A glutamine on a helix of thioredoxin, the target, sits at the centre of this site, where two loops of a nanobody meet it with backbone hydrogen bonds. Acidic side chains line the same helix, and a hydrophobic patch lies between it and a neighbouring strand.

Target sequence: MALIHATQEDFEKIASTNEVVVVDFWATWCGPCRAFGPIFEQVSAKFEDVPFVKVDIDQSPDLASAAAIKAVPTVMVIKRGDVIYRQAGALLPADLEDLVNQAKAYDPSKDDENNKDDEGDSVSE

Starting nanobody: QLQLVESGGGLVQAGGSMRLSCAASRNVINLVMGWHRQAPGKQRELVAKIGSTSTDYADSVKGRFTISRDNTKNTVYLQMNSLKVEDTAVYYCAAENIIKQETYWGQGTQVTVSS

Here is the predicted structure of the unmutated complex.
């Protein structure tokens, strides 16, 4: 079962011991969060190798502050300890599924190789 | 740099079928691939998209259009059946990297459905 409710200490352990972690920062007063929770849980069942972690920002305010959470719900993805995705807003089930699949395939060491050529004779570094 | 090239467009009679292809210049297995269309004077709209485990279709095309992909050829297809005049548009292939928040677009192929 991949769905976990976490506080600061639990979160750091989960993030450091798992290759990919998906996080839903939420609050009880947030209507869209309550609608997203079932979606988050539904998708979590498809990825038994990925922890889906719910963080109540009112119960864990230091964690929310450290993660620079400015709106709820916010979905965050951590790979090998690094935040690779963070966006406010709920996701539809297919979109969350696609996000997790892309996170599992993502290779940060290739991130710089593909996209930007140097300008003219000068190399901008 | 990822390049997308559409083909297969043209003129077709209403009720007919047409298959569009989108060839990618490199491996796209980990991207969400899709087709969008833009009719004259209209905004570009999603037609269909396909991820590694998911598909999604605009309501206006469900049951008539099928998206598929052949990852060994780096190619995405849109099979369009029961075509209507309202399907007339330029069709664009798209590839989305959600993690990097980047979308790559082809140049488009015209589909014209005549009555």
């Amino acid at each position: 079962m991949a769905l976990i409710h976490a506080t600061q200490e639990d979160f750091e352990k989960i993030a450091s011991t798992n290759e990919v972690v998906v996080v839903d920062f939420w609050a009880t007063w947030c209507g869209p969060c309550r609608a997203f929770g079932p979606i988050f849980e539904q998708v979590s069942a498809k990825f038994e190798d990925v922890p889906f972690v719910k963080v109540d920002i009112d119960q864990s305010p230091d964690l929310a502050s450290a993660a620079a959470i400015k709106a709820v719900p916010t979905v965050m993805v951590i790979k090998r300890g690094d935040v690779i995705y963070r966006q406010a807003g709920a996701l539809l089930p297919a979109d969350l599924e696609d996000l997790v699949n892309q996170a599992k395939a993502y290779d940060p060491s290739k991130d710089d190789e593909n996209n930007k050529d140097d300008e003219g004779d000068s190399v901008s570094e | 740099q990822l390049q997308l090239v559409e083909s297969g467009g043209g003129l077709v009679q209403a009720g007919g079928s047409m298959r569009l292809s989108c060839a990618a210049s490199r491996n796209v297995i980990n991207l969400v691939m899709g087709w969008h269309r833009q009719a004259p004077g209209k905004q570009r709209e999603l037609v269909a998209k396909i991820g590694s485990t998911s598909t999604d279709y605009a309501d206006s095309v469900k049951g008539r259009f099928t998206i598929s992909r052949d990852n060994t050829k780096n190619t995405v297809y849109l099979q369009m059946n029961s075509l209507k005049v309202e399907d007339t548009a330029v069709y664009y292939c798209a590839a989305e990297n959600i993690i990097k928040q980047e979308t790559y677009w082809g140049q488009g192929t015209q589909v014209t459905v005549s009555s």

All structures and effects on binding here are computed, not measured, and reflect how a structure prediction model judges the interface. Numbering is sequential along each chain and follows no antibody scheme. The binder's recognition loops are CDR1, CDR2 and CDR3. Each design adds a mutation to the current lead, the best design so far, which at first is the starting nanobody.

Q: Is predicted binding weaker or stronger with arginine in place of the binder's Asn97?

A: Much weaker. This CDR3 asparagine only grazes the target's central glutamine, Gln102, yet with arginine the binder cannot be placed reliably. The long, charged side chain may disturb the loop's shape.

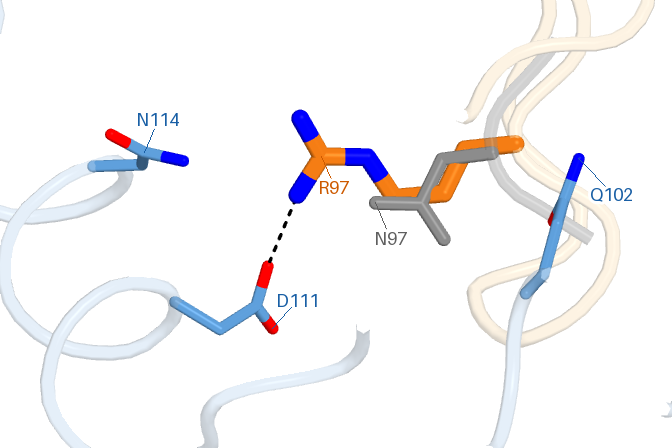
Arginine in place of Asn97 near target Gln102, Asp111 and Asn114, with the old side chain gray, the new one orange and target residues blue. Throughout, dashed lines are the polar contacts of just the one model drawn; the text goes by what most predictions agree on, which may be fewer bonds.

Q: Is the modelled interaction likely to be reinforced by glycine in place of the binder's Ser54?

A: No, likely undermined. The serine, in CDR2, hydrogen-bonds to target Asp98. Glycine removes the hydroxyl and makes the backbone more flexible, and either change could explain why the binding arrangement becomes uncertain.

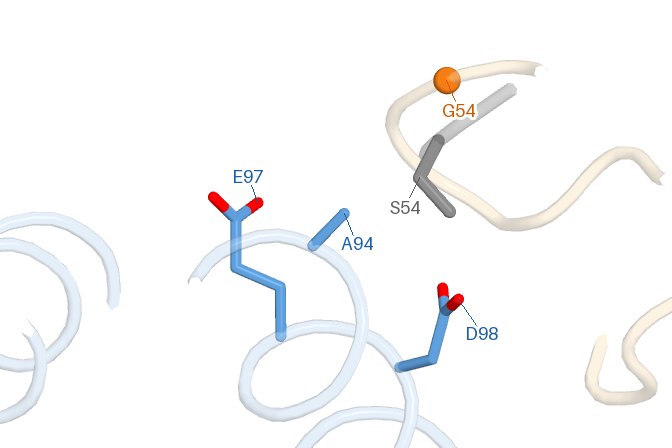
Glycine in place of Ser54, with target Ala94, Glu97 and Asp98.

Q: What happens to predicted binding if we go with lysine in place of the binder's Gly51?

A: It gets much weaker. This CDR2 glycine just brushes target Asp98. Lysine might seem a natural partner for that acid, but no dependable complex emerges, perhaps because there is no room for its side chain.

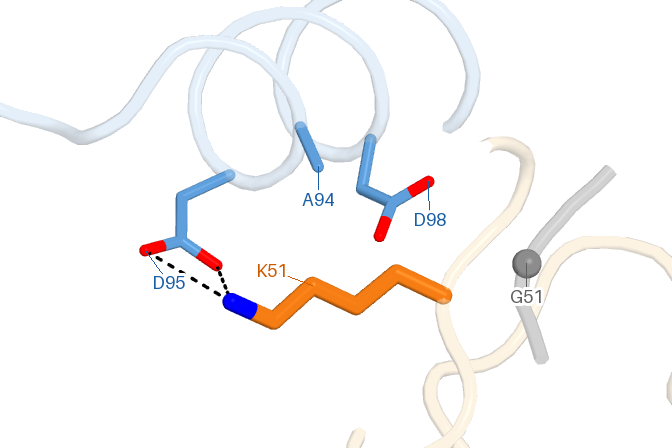
Lysine in place of Gly51, with target Ala94, Asp95 and Asp98.

Q: Should we expect weaker or stronger binding with leucine in place of the binder's Ile98?

A: Neither. In CDR3, isoleucine rests against target Tyr85, Asp98, Leu99 and Gln102, and makes a backbone hydrogen bond to Gln102. Leucine, equally large and hydrophobic, keeps everything but the Tyr85 contact. The current lead stays as it is.

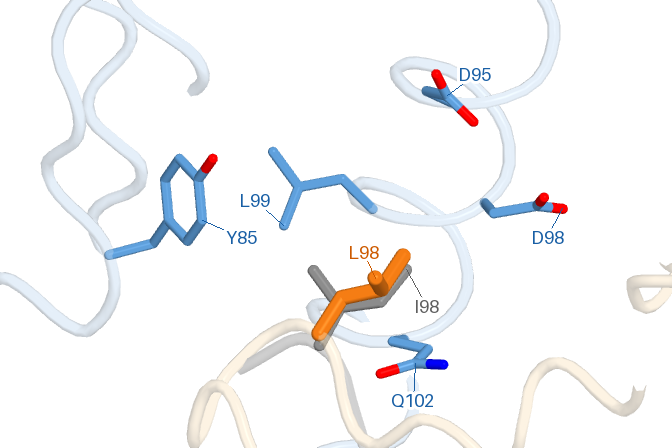
Leucine in place of Ile98, with target Tyr85, Asp98, Leu99 and Gln102.

Q: Is asparagine in place of the binder's Val32 likely to reinforce the modelled interaction?

A: No, it likely undermines it. This CDR1 valine lies against target Asp98, and with asparagine the binder's position is in doubt. A compact nonpolar group seems to fit better here, even beside an acid.

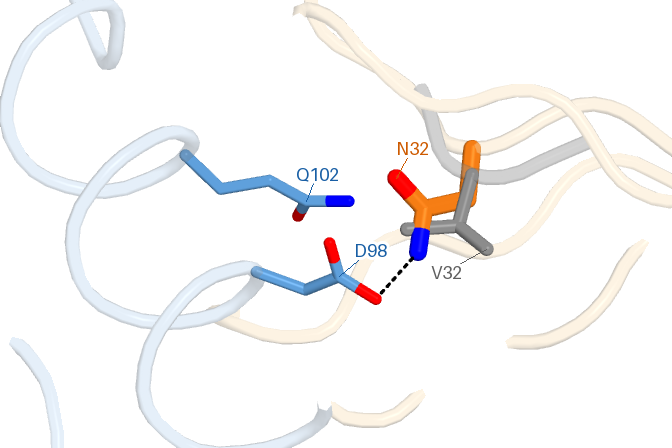
Asparagine in place of Val32, with target Asp98 and Gln102.

Q: What does valine in place of the binder's Leu31 do to predicted binding?

A: It weakens it sharply. Leu31, in CDR1, only skims target Gln102, so its contacts do not explain why the valine design finds no convincing fit. Leucine may support the loop from within.

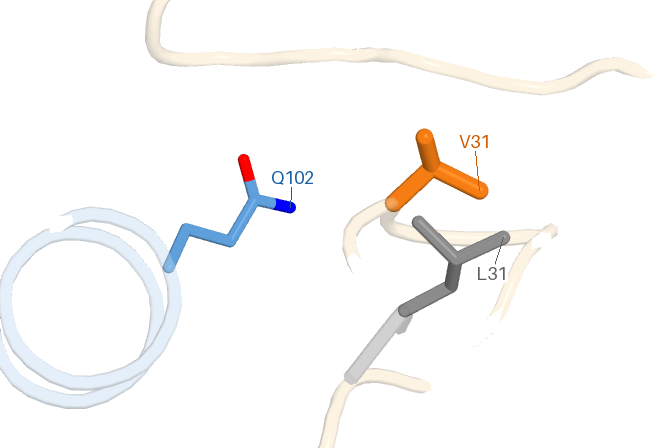
Valine in place of Leu31, with target Gln102.

Q: Weaker or stronger, as predicted: the binder with glutamine in place of Leu31?

A: Much weaker. Glutamine has more reach than valine but is polar, and the light touch on target Gln102 again gives way to an uncertain complex. Both leucine's shape and its hydrophobicity may matter.

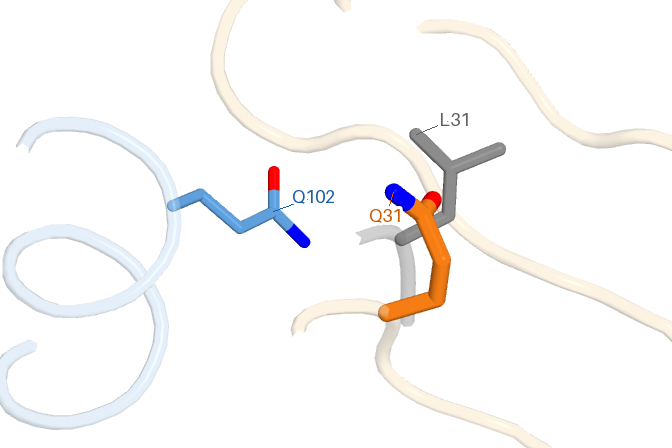
Glutamine in place of Leu31, with target Gln102.

Q: Is the interaction expected to be reinforced by leucine in place of the binder's Asn30?

A: No, severely undermined. This CDR1 asparagine leans on target Ala105 and makes a backbone hydrogen bond to Gln102. Leucine leaves the docking unresolved, possibly because asparagine favors a backbone turn that leucine adopts less readily.

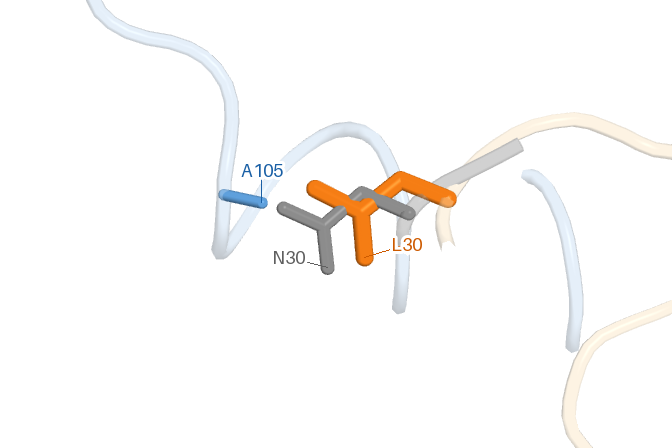
Leucine in place of Asn30, with target Ala105.

Q: What happens to predicted binding with threonine in place of the binder's Ser54?

A: It improves greatly. Threonine keeps serine's hydrogen bond to target Asp98 and also nestles against Ala94, Glu97 and Asp98, its extra methyl group probably filling space along the helix. The gain comes despite the loss of a salt bridge between binder Lys100 and target Asp111. This design becomes the current lead.

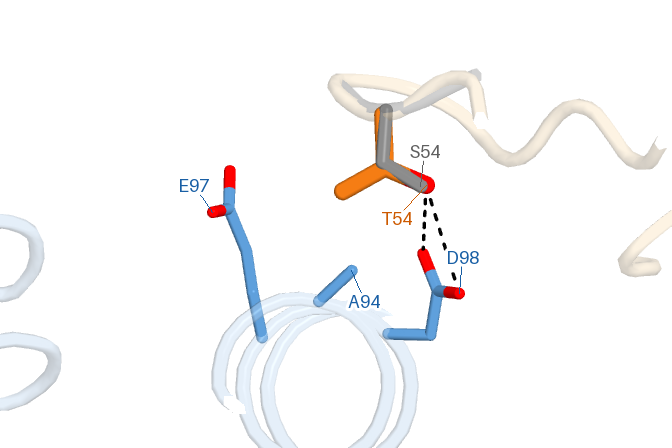
Threonine in place of Ser54, with target Ala94, Glu97 and Asp98.

Q: Is computed binding weaker or stronger with isoleucine in place of the binder's Thr53?

A: Much weaker. This CDR2 threonine hydrogen-bonds to target Glu97 and Asn101. Isoleucine is similarly branched but lacks the hydroxyl, which is probably why the design has no trustworthy placement.

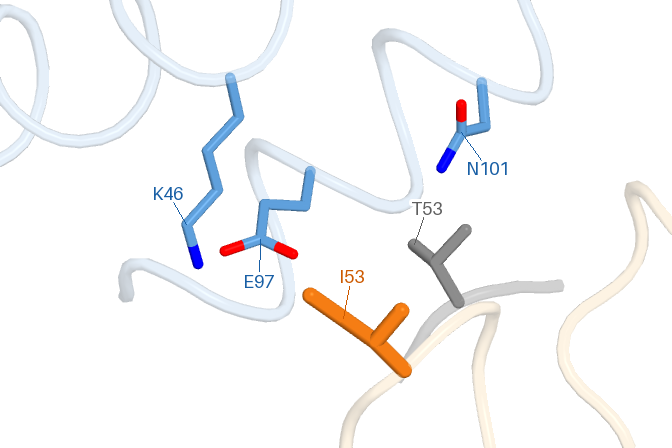
Isoleucine in place of Thr53, with target Lys46, Glu97 and Asn101.

Q: Now that the binder carries Thr54, is leucine in place of Ile98 likely to reinforce the modelled interaction?

A: No, it likely leaves it as is. The binder shifts on the target, and leucine again gives up Tyr85 while still meeting Asp98, Leu99 and Gln102, backbone hydrogen bond included. The current lead keeps isoleucine.

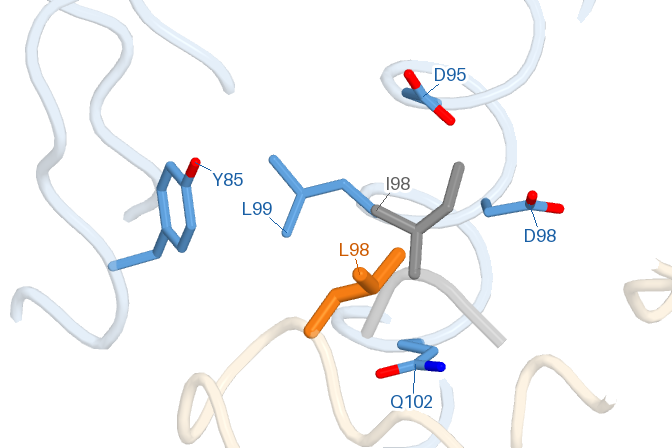
Leucine in place of Ile98, with target Tyr85, Asp98, Leu99 and Gln102.

Q: What happens to predicted binding if we go with tyrosine in place of the binder's Thr54?

A: It gets much weaker. Threonine's close fit against target Ala94, Glu97 and Asp98 is replaced by no clear binding arrangement. Tyrosine also has a hydroxyl, but on a ring that is probably too bulky here.

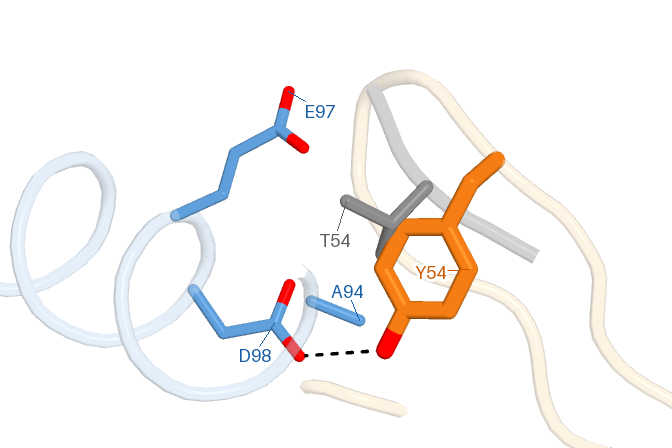
Tyrosine in place of Thr54, with target Ala94, Glu97 and Asp98.

Q: Should we expect weaker or stronger binding with asparagine in place of the binder's Ile99?

A: Much weaker. This CDR3 isoleucine sits among target Ile84, Gln102, Ala103 and Tyr106, a largely hydrophobic patch. With asparagine the complex becomes doubtful, plausibly because burying a polar amide there is costly.

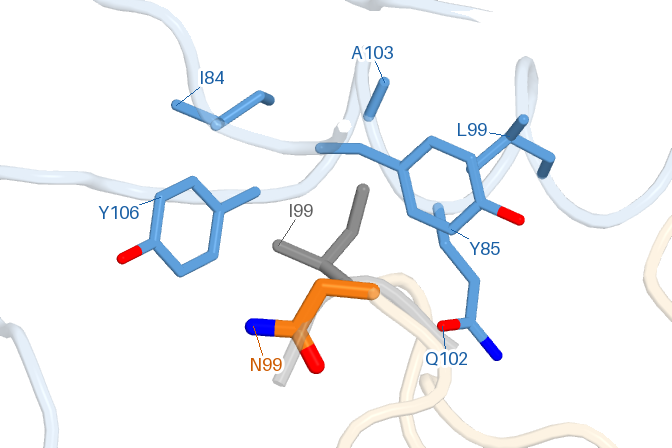
Asparagine in place of Ile99, laid onto the earlier design's pose, with target Ile84, Gln102, Ala103 and Tyr106.

Q: Is the modelled interaction likely to be reinforced by isoleucine in place of the binder's Asp56?

A: Yes, likely reinforced. The CDR2 aspartate has no lasting contact, whereas isoleucine settles against target Ala94. Elsewhere, binder Ile99 gains a backbone hydrogen bond to target Gln102, and binder Ile98 loses touch with target Tyr85. The benefit may owe as much to removing a negative charge near an acidic helix as to the new contacts. This design becomes the current lead.

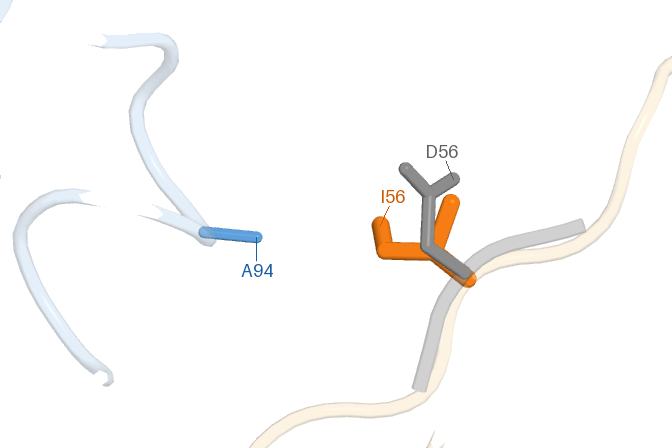
Isoleucine in place of Asp56, with target Ala94.

Q: What does histidine in place of the binder's Thr54 do to predicted binding?

A: It weakens it sharply. Histidine retains the contacts with target Ala94 and Asp98, including the hydrogen bond to Asp98, but loses Glu97. Its ring probably matches the helix surface less closely than threonine does.

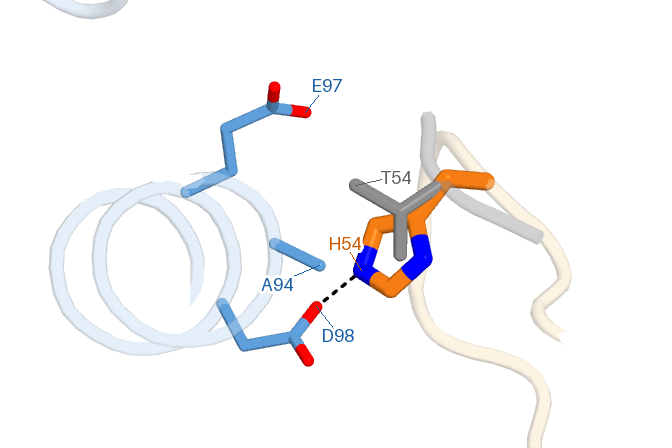
Histidine in place of Thr54, with target Ala94, Glu97 and Asp98.

Q: Weaker or stronger, as predicted: the binder with leucine in place of Met33?

A: Neither. This CDR1 position makes no consistent contact with the target before or after, and one hydrophobic side chain apparently stands in for the other. The mutation is not carried forward.

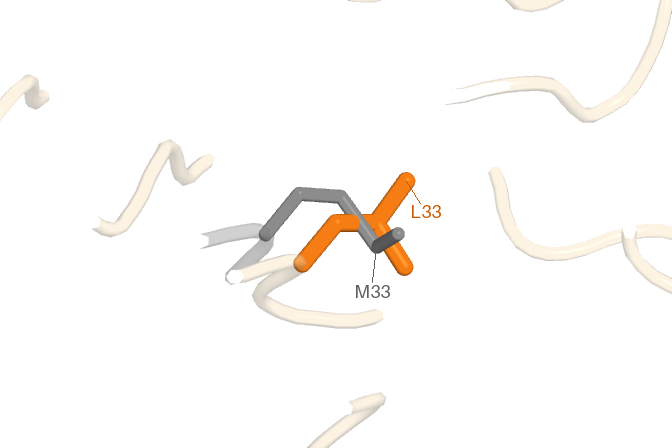
Leucine in place of Met33, with no target residue close enough to be drawn.

Q: Is the interaction expected to be reinforced by leucine in place of the binder's Ser52?

A: No, it is likely left as is. In CDR2, serine's hydrogen bond to target Asn101 becomes a packing contact with the same residue, and binder Ile99 loses its backbone hydrogen bond to target Gln102. The packing may offset those losses. The current lead keeps serine.

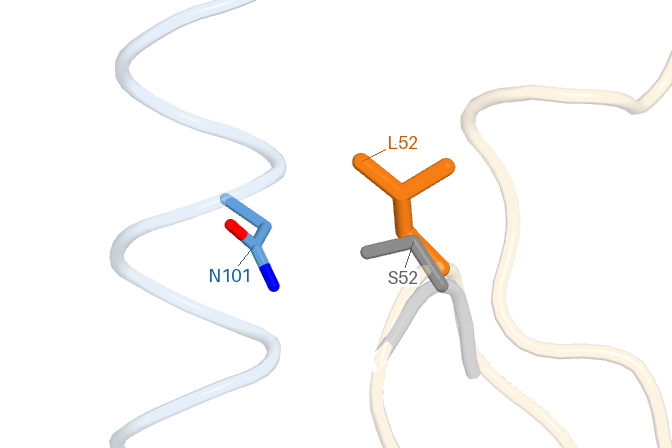
Leucine in place of Ser52, with target Asn101.

Q: What happens to predicted binding with valine in place of the binder's Ile98?

A: It gets much weaker. Isoleucine reaches target Asp98, Leu99 and Gln102, while the valine design cannot be positioned with any certainty. Since leucine is tolerated, valine, one carbon smaller, may be too short to fill the space.

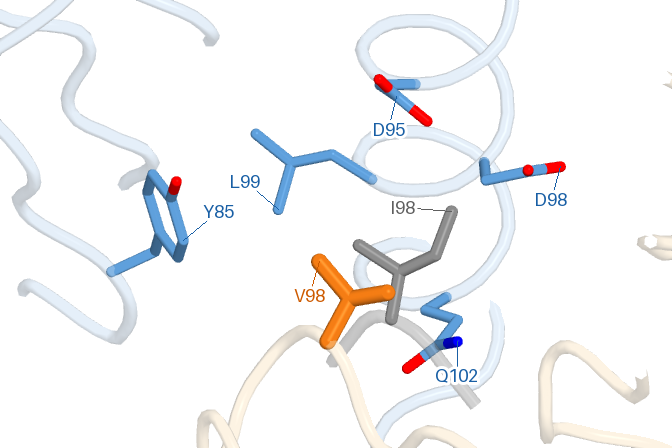
Valine in place of Ile98, with target Tyr85, Asp98, Leu99 and Gln102.

Q: Is computed binding weaker or stronger with threonine in place of the binder's Ile56?

A: Neither. Threonine only brushes target Ala94, where isoleucine sits against it. Binder Ile98 regains target Tyr85, and binder Ile99 loses its backbone hydrogen bond to target Gln102. This suggests that being rid of aspartate matters more here than hydrophobic packing. The current lead keeps isoleucine.

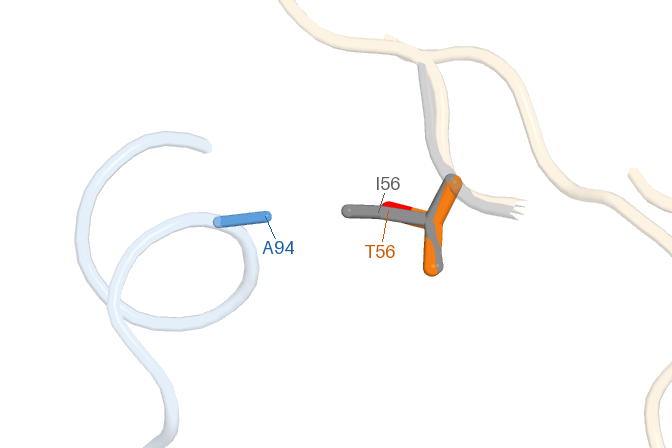
Threonine in place of Ile56, with the old binder laid onto the new pose beside target Ala94.

The best design overall has threonine in place of Ser54 and isoleucine in place of Asp56. Its interface is modelled with confidence, and it is predicted to bind far better than the starting nanobody.

Final nanobody: QLQLVESGGGLVQAGGSMRLSCAASRNVINLVMGWHRQAPGKQRELVAKIGSTTTIYADSVKGRFTISRDNTKNTVYLQMNSLKVEDTAVYYCAAENIIKQETYWGQGTQVTVSS

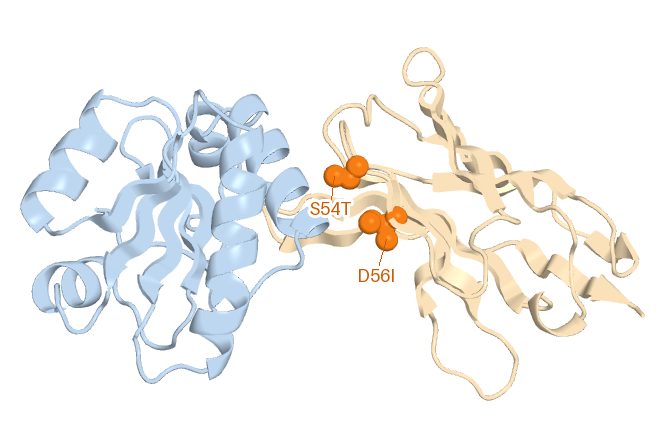
The whole final complex, with the target pale blue, the binder pale orange and the side chains that differ from the start as orange spheres.

On this target, the predictions favor a binder that brings hydrophobic side chains to the patch beside the helix. In CDR3, that means isoleucine or leucine at position 98 and isoleucine at 99. Target Gln102 is held by backbone hydrogen bonds involving binder Asn30, Glu96, Ile98 and Ile99. Binder Lys49 also pairs with target Asp95, and binder Gln101 with target Gln87, though no mutation tests either.

Along the acidic stretch of the helix, the predictions favor small hydroxyl-bearing side chains in CDR2: threonine at 53 for target Glu97 and Asn101, and threonine at 54, which both fits the surface and hydrogen-bonds to target Asp98. Binder position 56 does better with uncharged isoleucine or threonine than with aspartate, and 52 accepts serine or leucine.

The predictions argue against rings or glycine at binder position 54, a shorter side chain at 98, and asparagine at 32 or 99. They also favor keeping the binder's Asn30, Leu31, Gly51 and Asn97. The last three hardly meet the target, but may hold the loops in the shape that the other contacts need.